Target, the sulfurtransferase complex subunit TusB from an unclassified Oleiphilus: MSTLHSINLPPSSKSDWETLINGLNDTDDVILIEDACYATTDLSLVNRILERIPHIYTLESDTLSRGLEPPLNKQVILCNYEMFVQLSCEHTKVISWTR

Starting antibody Fv: VH: QVQLQESGPGLVKPSETLSVTCTVSGGSISDAFYRWGWIRQPPGKGLEWIGSILGGIKKYYNPSLKSRVTISVDTSKNQFSLKLSSVTAADTAVYYCARARLLVSTGGSNSLQFPFDHWGQGTLVTVSS VL: DIQMTQSPSTLSASVGDSVTITCRASQSISTVLAWYQQKPGKAPKLLIYKASSLQSGVPSRFSGSGSGTEFTLTISSLQPDDFATYYCQQASRGLSTFGQGTKLEIK

The site combined a helical surface (E82, M83, Q86, L87, E90) with nearby loops and strands. Heavy CDR-H3 and light CDR-L3 met the helical surface, CDR-H2 lay against D26–D29, P54 and H55, and CDR-H1 reached H55, K74 and Q75.

Binder residues are marked heavy or light, unmarked residues belong to the target, and numbering is sequential along each chain. All structures and outcomes here were computed; none was measured.

## Mutant 1: heavy S105G + heavy S111N

Carrying heavy S105G + heavy S111N, the binder was predicted to bind worse than the current lead, the starting design. Both CDR-H3 serines had grazed M83, and heavy S111 also Q86. The mutant could not be placed reliably, so neither replacement could be singled out.

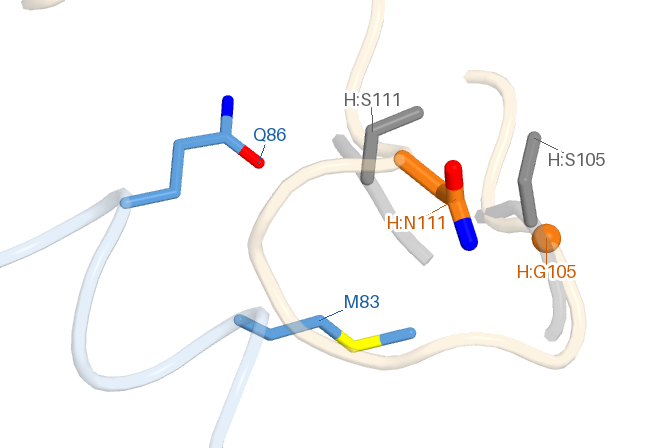
Heavy S105G + heavy S111N are overlaid on the earlier pose near M83 and Q86, with old side chains gray, new ones orange and target residues blue. Here and below, any dashes link polar atoms that lie close in one sampled model; the text follows the consensus of the predictions, so the two can differ.

## Mutant 2: heavy G55E

Computationally, heavy G55E bound unfavorably compared with the current lead. This CDR-H2 glycine had made no consistent target contact, and the mutant had no dependable pose. Glycine permits unusual backbone angles, which the loop may have needed.

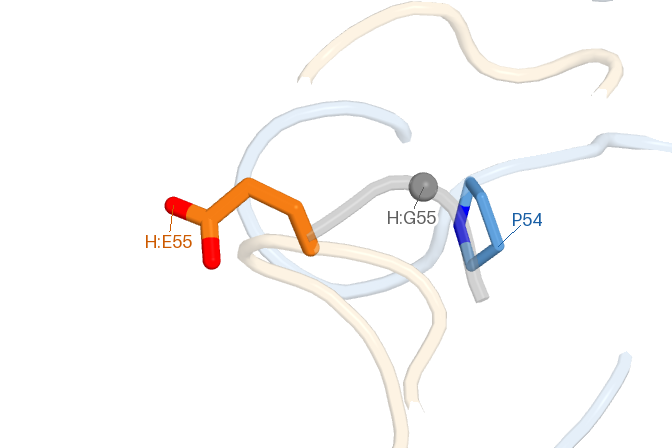
Heavy G55E is overlaid on the earlier pose near P54.

## Mutant 3: light R93I

Light R93I was highly favorable for predicted binding and became the current lead. The CDR-L3 arginine had formed salt bridges with D29 and E90 and a hydrogen bond to Y57. Isoleucine gave these up but kept the packing against L87 and E90. The backbones of light I93 and light G94 now hydrogen-bonded to E90, while heavy K58 lost its packing on D26. A compact hydrophobic side chain probably suited the surface by L87 better than a long, charged one, which is costly to strip of water.

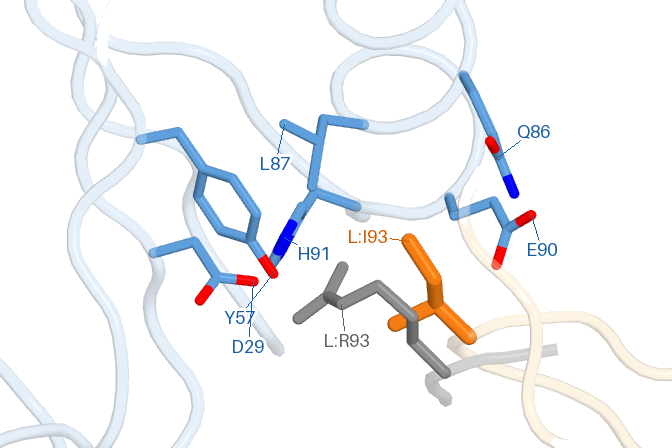
Light R93I is shown with D29, Y57, L87 and E90.

## Mutant 4: heavy S111T + light S92N

The prediction flagged heavy S111T + light S92N as probably tighter than the current lead, and both were carried forward. Heavy T111 only brushed M83 and Q86, as serine had. In CDR-L3, light N92 turned a marginal contact with E90 into packing, and hydrogen-bonded to Q86 and E90, although light I93 lost its backbone bond. The longer amide seemed the likelier contributor, but neither replacement was tested alone.

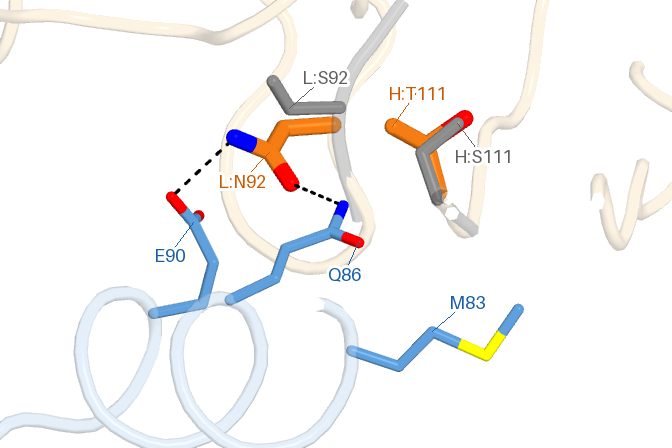
Light S92N + heavy S111T are shown with M83, Q86 and E90.

## Mutant 5: heavy K58R

Against the target, the heavy K58R variant performed worse in the model than the current lead. The CDR-H2 lysine had packed on T27 and P54, hydrogen-bonded to the D28 backbone and formed a salt bridge with D29. Arginine kept all this and added a bond to the D26 backbone. Elsewhere, heavy L102 and heavy T111 gained packing, but heavy V104 lost M83, light N92 its packing on E90, and light I93 lost L87. The bulkier group may have shifted the fit.

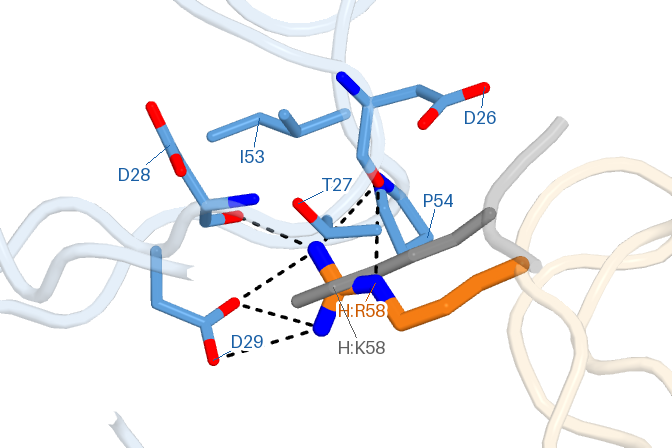
Heavy K58R is shown with D26–D29 and P54.

## Mutant 6: light V32L

Light V32L appeared to impair predicted binding. In CDR-L1, valine had skimmed Q86, and leucine skimmed both Q86 and E90. Such faint contacts did not explain the decline.

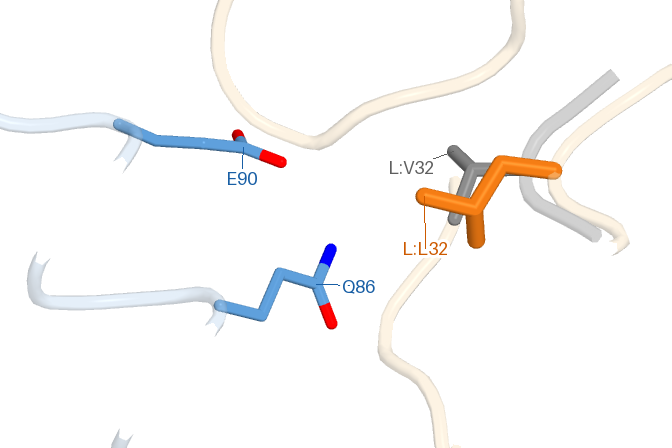
Light V32L is shown with Q86 and E90.

## Mutant 7: heavy Y34D

Carrying heavy Y34D, the binder was predicted to bind better, and this mutant became the current lead. Neither tyrosine nor aspartate at this CDR-H1 position touched the target consistently, but the neighboring heavy F33 gained packing on H55. The benefit was presumably indirect, perhaps through a change in how the loop settled.

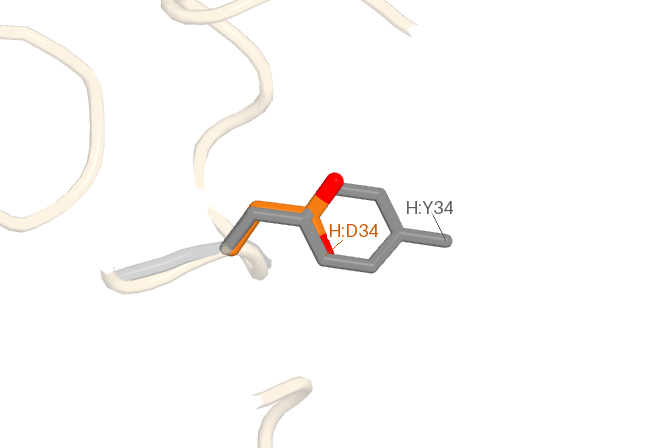
Heavy Y34D is shown, with no target residue close enough to draw.

## Mutant 8: heavy A32Y + heavy T111Y

Computationally, heavy A32Y + heavy T111Y bound unfavorably compared with the current lead. In CDR-H1, heavy Y32 kept alanine's backbone bond to H55 and packing on Q75, and added P54. Heavy Y111 packed on E82 and Q86. However, heavy F33 lost H55 and Q75, and heavy N110 lost its packing on N80. Either large ring could have displaced its neighbor.

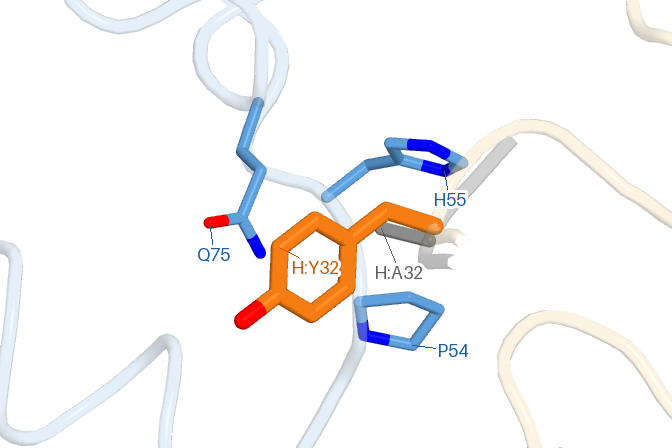
Heavy A32Y is shown with P54, H55 and Q75.

## Mutant 9: heavy A32G

Heavy A32G was strongly unfavorable for predicted binding. Glycine retained the backbone bond to H55 but lost the packing on Q75, and heavy F33 slipped off H55. Alanine's methyl group probably both filled a small space and restrained the loop.

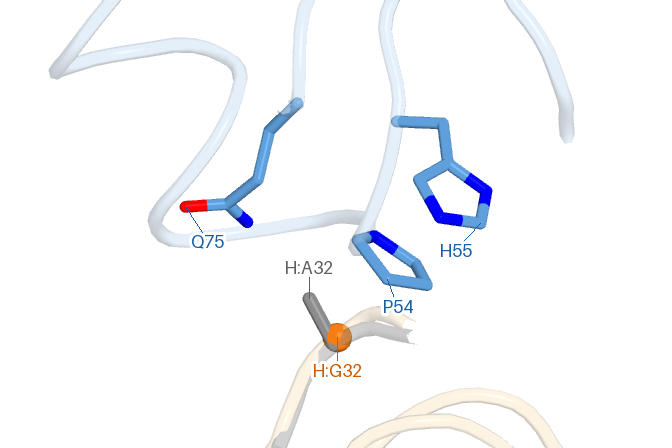
Heavy A32G is shown with P54, H55 and Q75.

## Mutant 10: heavy K58M

The prediction flagged heavy K58M as probably much looser than the current lead, and gave no trustworthy pose. Methionine resembles lysine in length but cannot form its salt bridge with D29 or donate its bond to the D28 backbone. Together with the arginine result, this suggested that the acidic loop preferred a positive charge on a slim side chain.

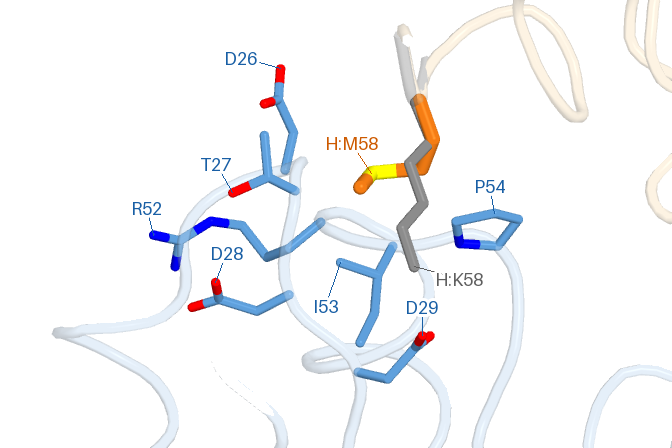
Heavy K58M is overlaid on the earlier pose near D26–D29 and P54.

## Mutant 11: heavy I57K

The heavy I57K variant performed on par with the current lead in the model and was not kept. This CDR-H2 isoleucine had lightly touched D26 and R52, whereas lysine hydrogen-bonded to the L50 backbone. At the rim of the site, that bond may simply have replaced one to water.

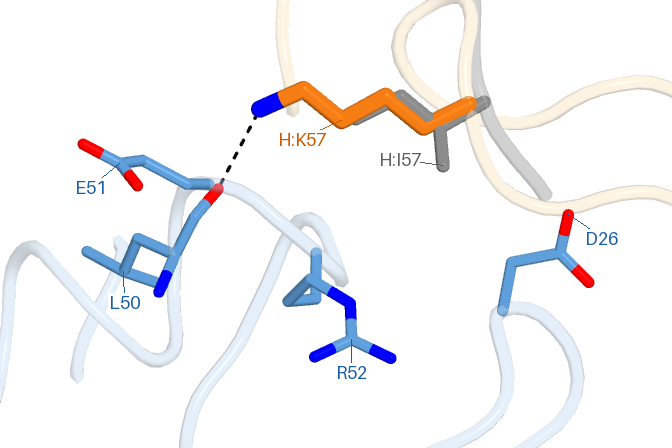
Heavy I57K is shown with D26, L50 and R52.

## Mutant 12: heavy S105K + light N92V

Heavy S105K + light N92V appeared to impair predicted binding severely. Heavy K105 lost serine's slight contact with M83. Light V92 still packed on E90, but its nonpolar side chain could not hydrogen-bond to Q86 or E90. Heavy N110 also lost its bond to E82. New contacts from heavy T111 and light S30 to E82, and from light G94 to E90, evidently did not compensate. The lost hydrogen bonds were a plausible cause, though the replacements were not separated.

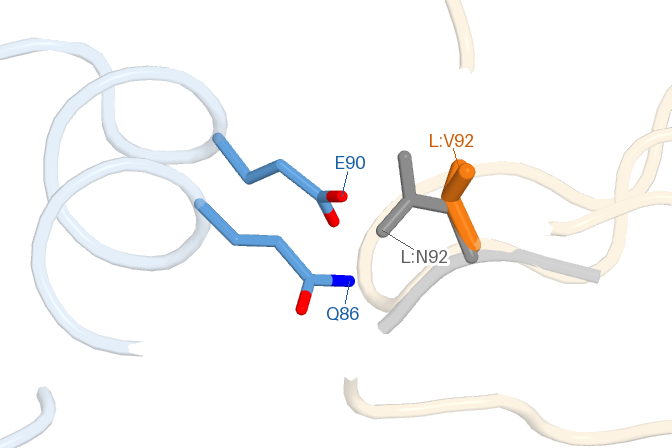
Light N92V is shown with Q86 and E90.

## Mutant 13: heavy K58R + light Q90N

Carrying heavy K58R + light Q90N, the binder was predicted to bind worse than the current lead. Arginine again kept lysine's contacts and added the D26 backbone, while heavy I57 gained packing on I53. Light position 90, in CDR-L3, had no lasting target contact with either amide. The contacts offered no clear cause, but the result agreed with the earlier decline for arginine alone.

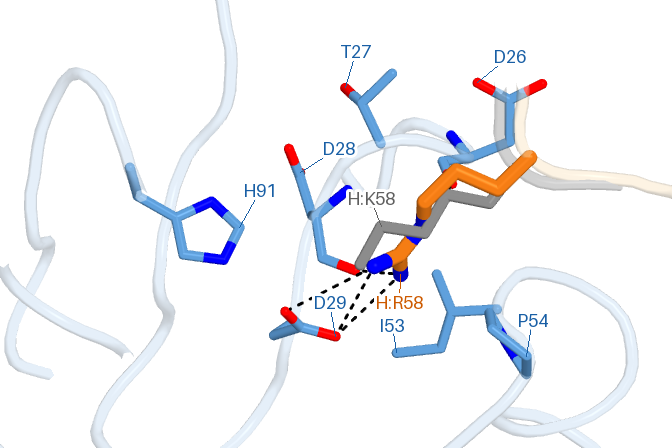
Heavy K58R is shown with D26–D29, I53 and P54.

## Mutant 14: heavy N110H

Computationally, heavy N110H bound unfavorably compared with the current lead. The CDR-H3 asparagine had packed against and hydrogen-bonded to N80 and E82. Histidine kept N80 and packed on M83, but bonded to E82 through its own backbone and no longer packed there. The small amide seemingly fitted this polar pair better than a ring.

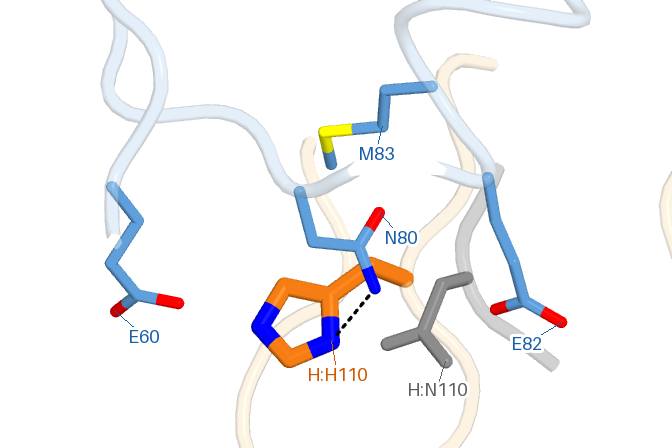
Heavy N110H is shown with N80, E82 and M83.

## Mutant 15: heavy L54Q

Heavy L54Q was unfavorable for predicted binding. The CDR-H2 leucine had packed on P54 and H55; glutamine kept P54 but exchanged the H55 packing for a hydrogen bond. Heavy I57 and heavy L102 gained packing nearby, yet light N92 lost its bonds to Q86 and E90. The rings of P54 and H55 probably preferred a nonpolar partner, and the change seemed to carry across the interface.

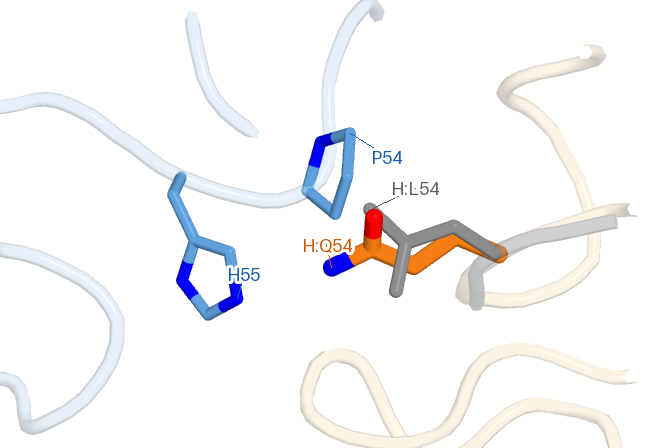
Heavy L54Q is shown with P54 and H55.

## Mutant 16: heavy L112E

The prediction flagged heavy L112E as probably far looser than the current lead. The CDR-H3 leucine had nestled against Y57, M83 and L87, with its backbone bonded to Q86. No credible pose emerged for glutamate, most likely because it would have put a negative charge into this hydrophobic patch.

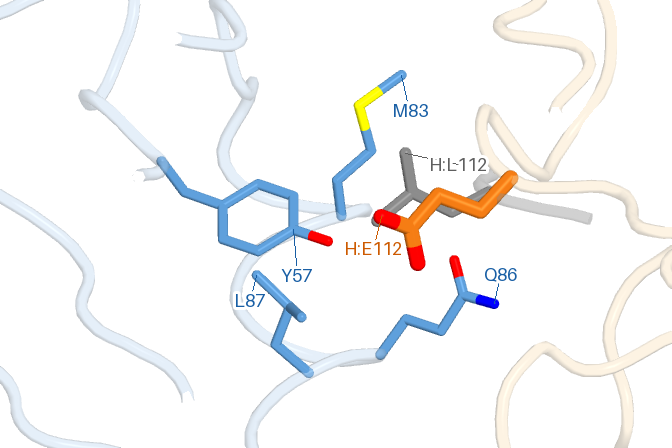
Heavy L112E is overlaid on the earlier pose near Y57, M83, Q86 and L87.

## The final design

Mutant 7 was the best overall, combining light R93I + light S92N + heavy S111T + heavy Y34D. It was predicted to bind far better than the starting design, with a confidently modelled interface.

Final sequence: VH: QVQLQESGPGLVKPSETLSVTCTVSGGSISDAFDRWGWIRQPPGKGLEWIGSILGGIKKYYNPSLKSRVTISVDTSKNQFSLKLSSVTAADTAVYYCARARLLVSTGGSNTLQFPFDHWGQGTLVTVSS VL: DIQMTQSPSTLSASVGDSVTITCRASQSISTVLAWYQQKPGKAPKLLIYKASSLQSGVPSRFSGSGSGTEFTLTISSLQPDDFATYYCQQANIGLSTFGQGTKLEIK

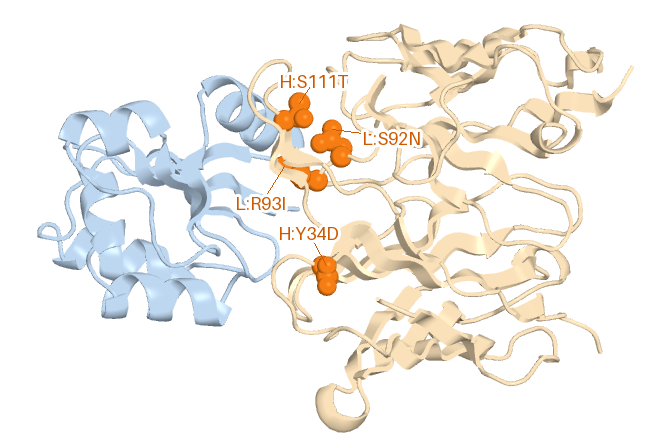
The final complex is shown with the target pale blue, the binder pale orange and side chains differing from the start as orange spheres.

## What this target wants

The predictions favored hydrophobic side chains on the patch formed by Y57, M83 and L87: leucine at heavy 112 and isoleucine at light 93, with heavy V104 alongside on I77 and M83. Around that patch they favored small amides, with heavy N110 meeting N80 and E82, and light N92 meeting Q86 and E90, although the latter was only varied alongside other replacements.

Across the site, they favored lysine at heavy 58 for D28 and D29, leucine at heavy 54 for P54 and H55, and alanine at heavy 32 against Q75. Heavy F33 packed on H55, K74 and Q75, apparently helped by aspartate at heavy 34.

They disfavored charge in the hydrophobic patch, a neutral or bulkier residue at heavy 58, glycine at heavy 32 and glutamate at heavy 55. Extra contacts alone were a poor guide, since several larger side chains added them while predicted binding declined.